Designing a minibinder against a YdhG-like domain

The target is a YdhG-like domain-containing protein from Bacteroidota, possibly one domain of it: MKNEKKNIQNVDDYLATLTPDQQRHLEKIRELVLSASPELEEGLNYSTPAYRTNGKLVVGIAAAKRHTGFYVMSEAVMNQFKDRLMEYELAKTSFSIPLDKVPSAELVKQIVLARTTENSNGKSKSTSK

The starting binder is a helical protein of 63 residues: SEEELIERFVKLAEKFLESGEIDQAAEVFFREAKRYAKNNPELYAELLFAYELLLDAYFDYVQ

Here is the predicted structure of the unmutated complex.
């Protein structure tokens, strides 16, 4: 009997729910994210791949029918990189990577570092003049 | 709780999306979520993630 529902407890479980094309594409993007910083902790948020440092969300990725969504979670960081993201379809705080494209490792690394820097700035300033 | 708050935001956005009011869903969601950007940036990031996941799922559904 077919089992149509799956208990998703990690990113490998998430990948197993995808079509082959989606899985191959998400795995490429996953590798770019994990390569961006050794401090990233891979997990799930809303049953979806999410990456944290020191417990704080940095980025997320999710499969769609014809793209992988890359979730930046920051308007400021999206604006910082908008010129380099022009080839992608943009939402306010995410961008869509078509299945026939893969962003450069350097772009992904810079986005991840911008988000971790943004997270640290919010943490490191309790009193400022 | 923050889980309850996130659920409320998602349900509000979902309500507008189900009626086809995509621009209004975005306007209401970001206006309300932005109130947390300074004082609770972690909750703000979670709200942005949840909303844009919902939006992407909505477009997949209406295809």
């Amino acid at each position: 009997m077919k089992n149509e529902k799956k208990n998703i407890q990690n990113v490998d479980d998430y990948l197993a729910t995808l079509t082959p094309d989606q899985q191959r594409h998400l795995e490429k993007i996953r590798e770019l994210v994990l390569s961006a910083s050794p401090e990233l902790e891979e997990g799930l948020n809303y049953s979806t791949p999410a990456y944290r440092t020191n417990g704080k969300l940095v980025v997320g990725i999710a499969a769609a029918k014809r793209h992988t969504g890359f979730y930046v979670m920051s308007e400021a960081v999206m604006n910082q990189f908008k010129d380099r993201l022009m080839e992608y379809e943009l939402a306010k705080t995410s961008f869509s990577i078509p299945l026939d494209k893969v962003p450069s490792a350097e772009l992904v690394k810079q986005i991840v570092l911008a988000r971790t820097t943004e997270n640290s700035n919010g943490k490191s300033k309790s009193t400022s003049k | 709780s923050e889980e309850e708050l996130i659920e409320r935001f998602v349900k509000l956005a979902e309500k507008f999306l189900e009626s086809g009011e995509i621009d209004q869903a975005a306007e209401v969601f970001f206006r309300e979520a932005k109130r947390y950007a300074k004082n609770n940036p972690e909750l703000y990031a979670e709200l942005l993630f949840a909303y844009e996941l919902l939006l992407d799922a909505y477009f997949d559904y209406v295809q």

The site is a face of the target's beta strands and the loops around them, and the binder meets it mainly with helix 3. In the middle, binder F49 lies among target N45, Y46, T48, A50, G60, Y71 and M73, with binder L53 alongside. Toward one end of the helix, binder E42 and E46 form salt bridges with target R52. Toward the other, binder D56 and D60 reach target H67 and the loop carrying A64 and K65.

The structures are modeled and every verdict on binding is predicted from a computed interface score, not measured. Each design is made from the template, meaning the best design so far, which at first is the starting binder.

1. P41->K with L48->A leaves predicted binding about the same. Binder P41 has no stable partner, and the lysine only grazes target E118 and G122. At binder position 48, leucine rests against target M73, whereas alanine meets T93. Neither edit is kept.

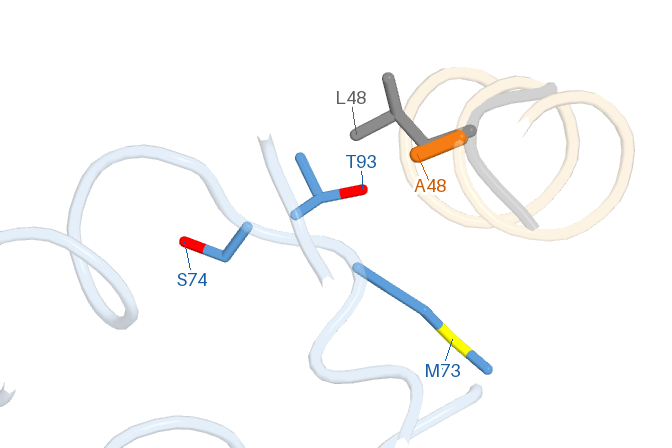
L48->A is shown with target M73, S74 and T93, with the old side chain in gray, the new one in orange and target residues in blue. Only one of the repeated predictions is pictured each time, with dashes for its possible hydrogen bonds; the text goes by what most predictions agree on, which may be fewer bonds.

2. E2->D with D60->E makes no real difference to the score. Binder position 2 has no lasting target contact with either side chain. Binder E60, one methylene longer than aspartate, still lies against target A64 and K65, though its hydrogen bond goes to the K65 backbone, where D60 uses its own backbone to bond to K65. The template stays as it is.

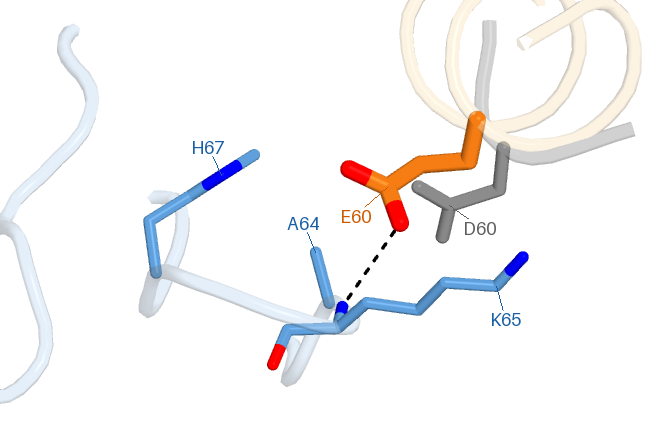
D60->E is shown beside target A64, K65 and H67.

3. E2->D alone is also level with the template by the score. The edit keeps the charge at a helix 1 position outside the interface, so it probably changes little that the target can sense. It is not carried forward.

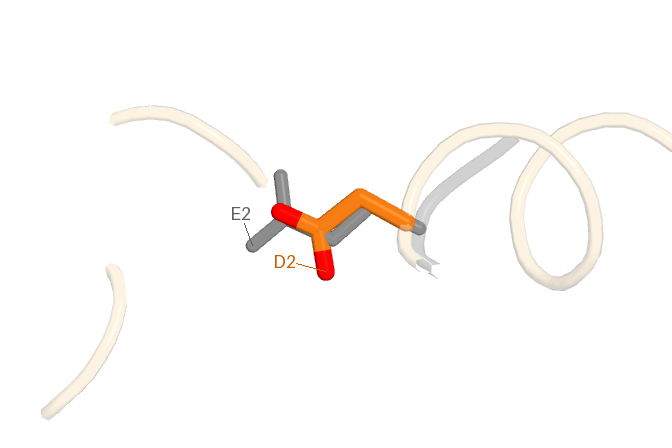
E2->D is shown, with no target residue near enough to draw.

4. A45->G gives a poorer predicted binder. The methyl group of binder A45 sits against target M73, and glycine leaves only a glancing contact. Glycine also tends to destabilize helices, so lost packing and a looser helix 3 are both plausible causes.

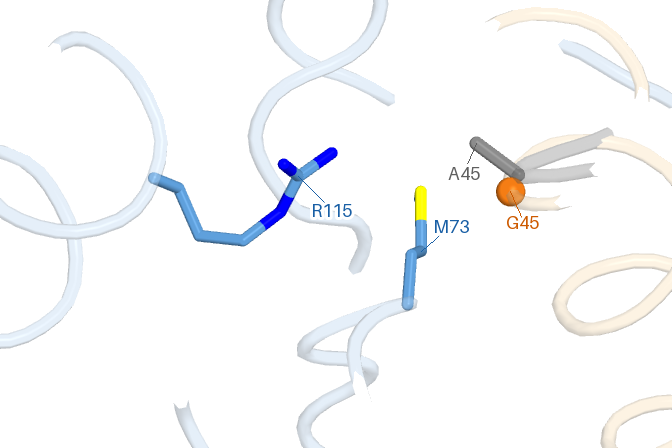
A45->G is shown with target M73 and R115.

5. L48->H is expected to hurt binding. The binder side chain trades target M73 for T93, and binder E52 loses its hydrogen bond to the backbone of target K92. Alanine makes the same trade in design 1 with no net penalty, so the likelier problem is fitting a rigid, polar ring beside this target loop.

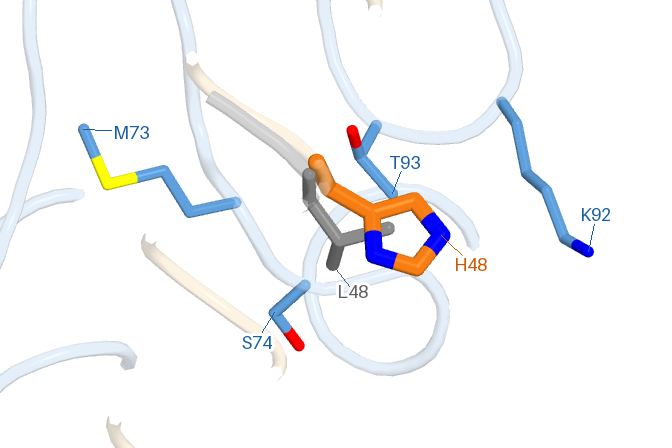
L48->H is shown among target M73, S74, K92 and T93.

6. A45->M is inferior by the score. The binder methionine touches target M73 just as alanine does, so the contacts do not explain the loss. Taken with the glycine result, it suggests that position 45 suits a small side chain, and the template keeps alanine.

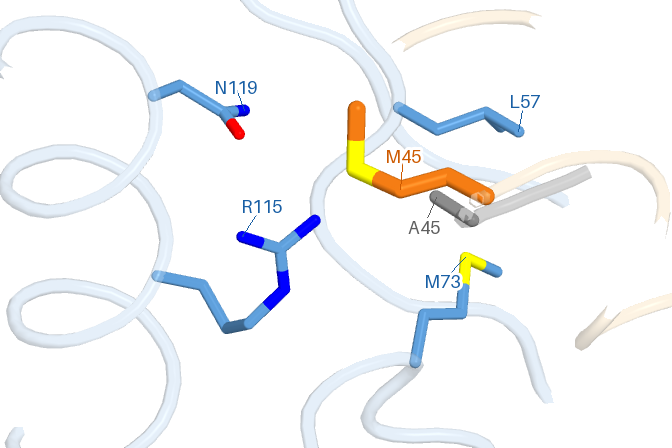
A45->M is shown with target L57, M73, R115 and N119.

7. E42->I with D60->W produces a far poorer predicted binder. In the template, binder E42 pairs with target R52, leans on K56 and hydrogen-bonds to the L57 backbone, while binder D60 holds the target's A64 and K65 loop. The edited binder cannot be placed reliably, so its contacts are unknown. Replacing acids with hydrophobic side chains may loosen both ends of the helix, but neither edit can be singled out.

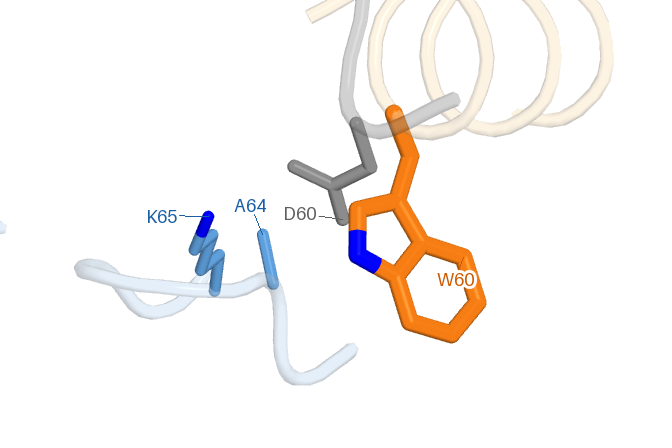
D60->W is shown next to target A64 and K65.

8. E46->N is expected neither to help nor to hurt. Binder N46 gives up the salt bridge to target R52, keeps hydrogen bonding to Y46 and packing against L57, and adds a hydrogen bond to N45. Binder Y44 also gains one to target E75. Either the new bonds compensate or the salt bridge is worth little. The starting binder remains the template.

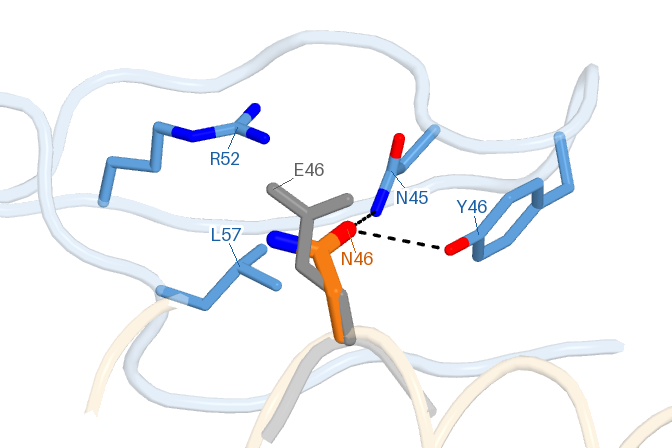
E46->N is shown with target N45, Y46, R52 and L57.

9. K34->S with E46->Q gives a better predicted binder. Binder position 34 loses its salt bridge to target E75 and finds no new partner. Binder Q46 keeps its backbone hydrogen bond to target Y46 and its contact with L57, but loses the side-chain bond to Y46 and the salt bridge to R52. These losses do not explain the gain, although neutral side chains may cost less to remove from water. Neither edit is tested alone, and both pass into the new template.

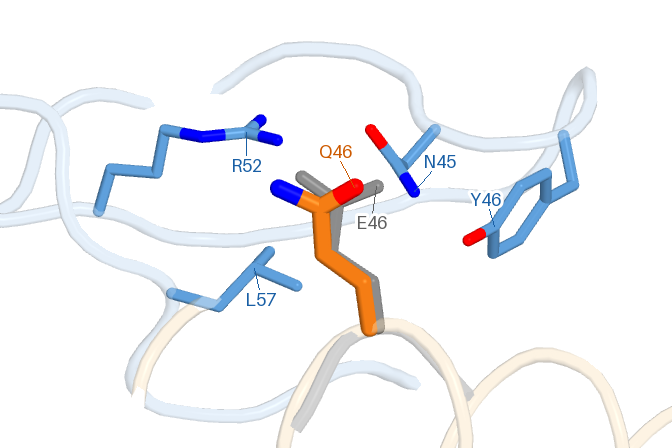
E46->Q is shown with target N45, Y46, R52 and L57.

10. P41->K with D60->E is far inferior to the new template by the score. Binder K41 reaches target G122, where proline has no steady partner. Binder E60 keeps the contacts with target A64 and K65 and the bond to the K65 backbone, but the bond from its own backbone disappears. Binder D56 also loses a hydrogen bond to target Y71. Each edit appears earlier in a neutral pair, so their effects seem to depend on the surrounding sequence.

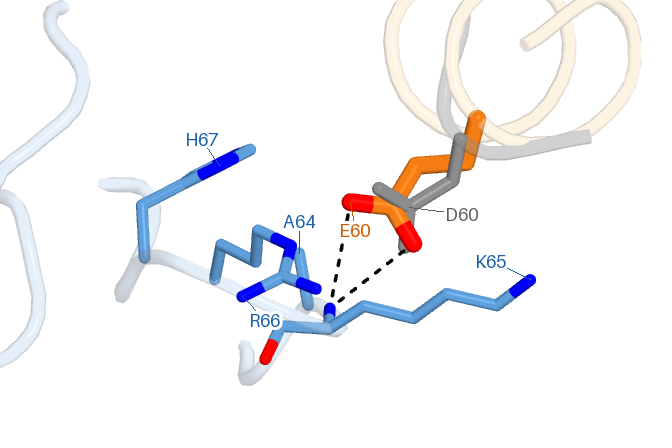
D60->E is shown beside target A64, K65, R66 and H67.

11. P41->K on its own is expected to hurt. Neither residue makes a lasting target contact here, so the cause may lie within the binder, since proline often suits the first turn of a helix. The penalty is smaller than in design 10, which suggests that D60->E adds to the loss there.

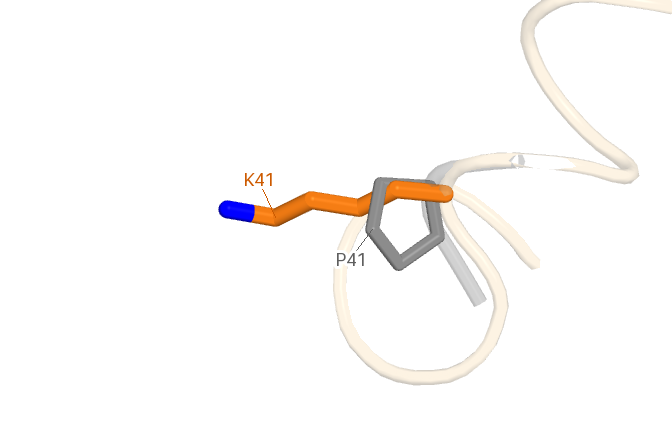
P41->K is shown, with no target residue close enough to appear.

12. L48->A scores about the same as the template. Like leucine in this template, binder A48 touches target M73 and T93. Binder F30 gains contact with target T93, and binder Q46 gains hydrogen bonds to target N45 and Y46. Leucine's bulk appears dispensable, but the added contacts bring no net benefit and the edit is not kept.

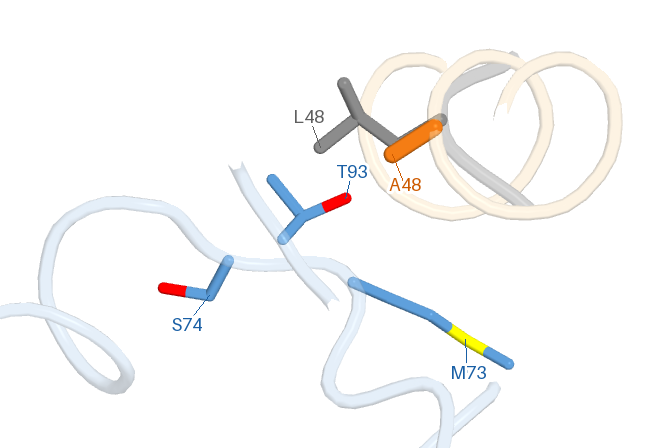
L48->A is shown with target M73, S74 and T93.

13. Y44->K makes a much poorer predicted binder. Binder Y44 only brushes target E75, and lysine forms no stable contact despite being opposite in charge to that glutamate. Elsewhere, binder L48 loses target T93, and the backbone of binder D60 loses its bond to target K65. So light a direct contact cannot readily account for the drop; the ring may instead support the binder's fold or the seating of helix 3.

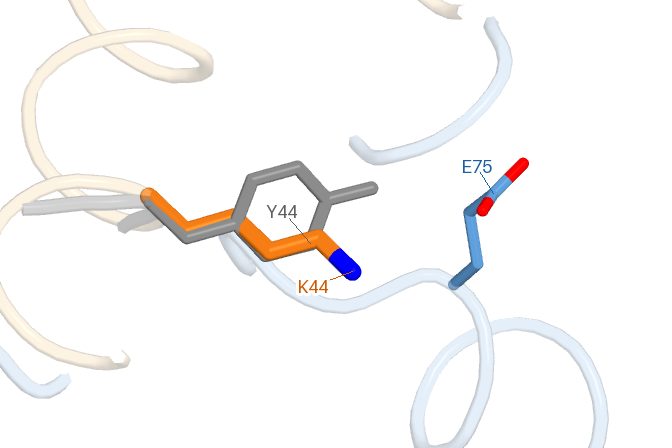
Y44->K is shown near target E75.

14. D60->V is expected to hurt greatly. Binder D60 nestles against target A64 and K65 and hydrogen-bonds with K65, whereas valine merely skims A64, K65 and H67. Its branched, nonpolar side chain cannot accept a hydrogen bond, and the likely result is a lost anchor at this end of the helix.

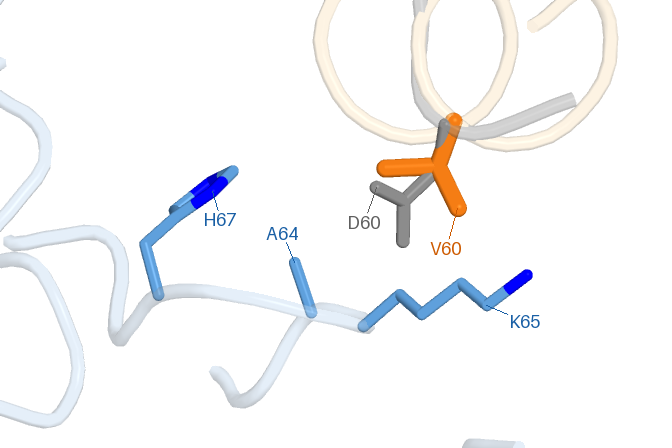
D60->V is shown beside target A64, K65 and H67.

15. E52->A is superior by the score. Binder E52 lies against target Y71 and T93 and hydrogen-bonds to the side chains and backbones of T93 and S94; alanine keeps only the Y71 contact. Binder F30 gains contact with target T93, and binder D56 with target Y71, while binder A45 loses target M73. Binder Q46 exchanges its backbone bond to target Y46 for a bond to N45. One reading is that burying the carboxylate costs more than its hydrogen bonds repay. The edit joins the template.

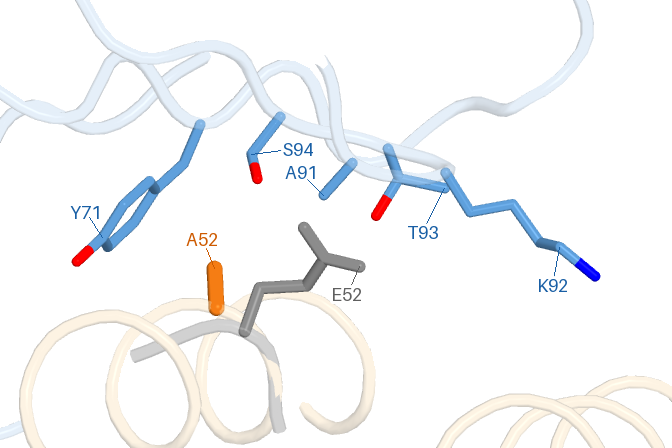
E52->A is shown with target Y71, A91, K92, T93 and S94.

16. F30->E with P41->K yields a far poorer predicted binder. The ring of binder F30 rests on target K92 and T93, and glutamate replaces that packing with a salt bridge to K92. Binder position 41 shifts from target S124 to G122. Binder E42 gains packing against target L57, and binder Q46 swaps its bond to target N45 for the earlier one to Y46. Losing the ring may matter, but P41->K is unfavorable alone in design 11, so the cost of F30->E is unresolved. Both edits are dropped.

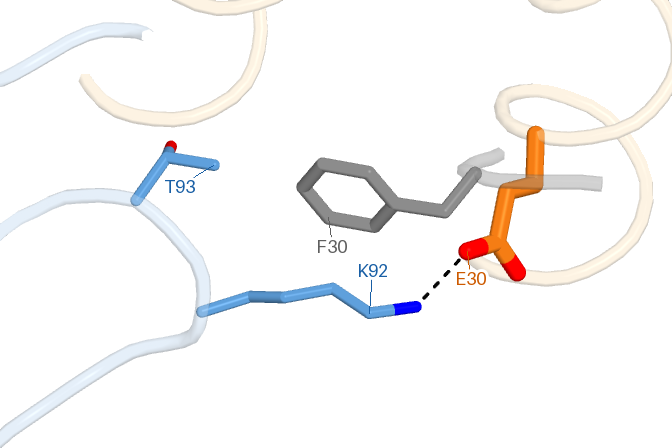
F30->E is shown with target K92 and T93.

Design 15 is the best overall. It carries K34->S, E46->Q and E52->A, has a confidently modeled interface and is a far better predicted binder than the start.

Its sequence is: SEEELIERFVKLAEKFLESGEIDQAAEVFFREASRYAKNNPELYAQLLFAYALLLDAYFDYVQ

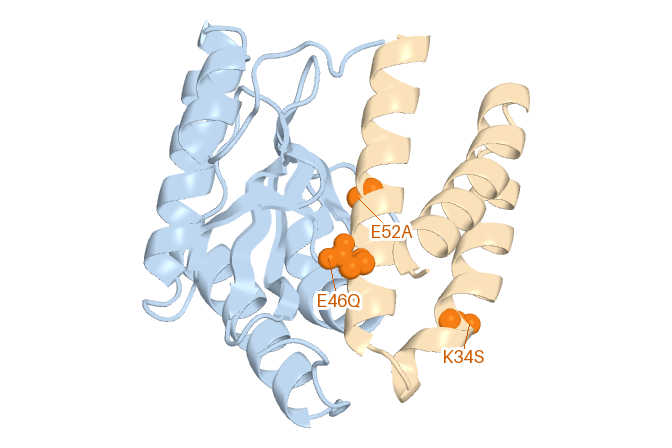
The final complex is shown with the target in pale blue, the binder in pale orange and the side chains that differ from the start as orange spheres.

The predictions favor a helix with a hydrophobic center and polar ends. Binder F49, A50 and L53 together cover the patch around target Y46, T48, Y71 and M73, though their importance is inferred from contacts, as none is edited. Around them, alanine is preferred at binder positions 45 and 52, and position 48 accepts leucine or alanine. Position 46 needs no charge: asparagine is tolerated, and glutamine is favored in combination with S34.

At one end, the models favor binder D60 against the target's A64 and K65 loop, with binder D56 bonding to target H67 and Y71. At the other, they favor keeping binder P41 and Y44 despite their sparse contacts. Binder F30 and E42 also look worth keeping, though the evidence comes only from paired edits.

The edits to avoid, by the score, are glycine or methionine at binder position 45, histidine at 48, lysine at 41 or 44, and valine at 60. This target appears to reward a close fit with little buried charge more than added salt bridges or hydrogen bonds.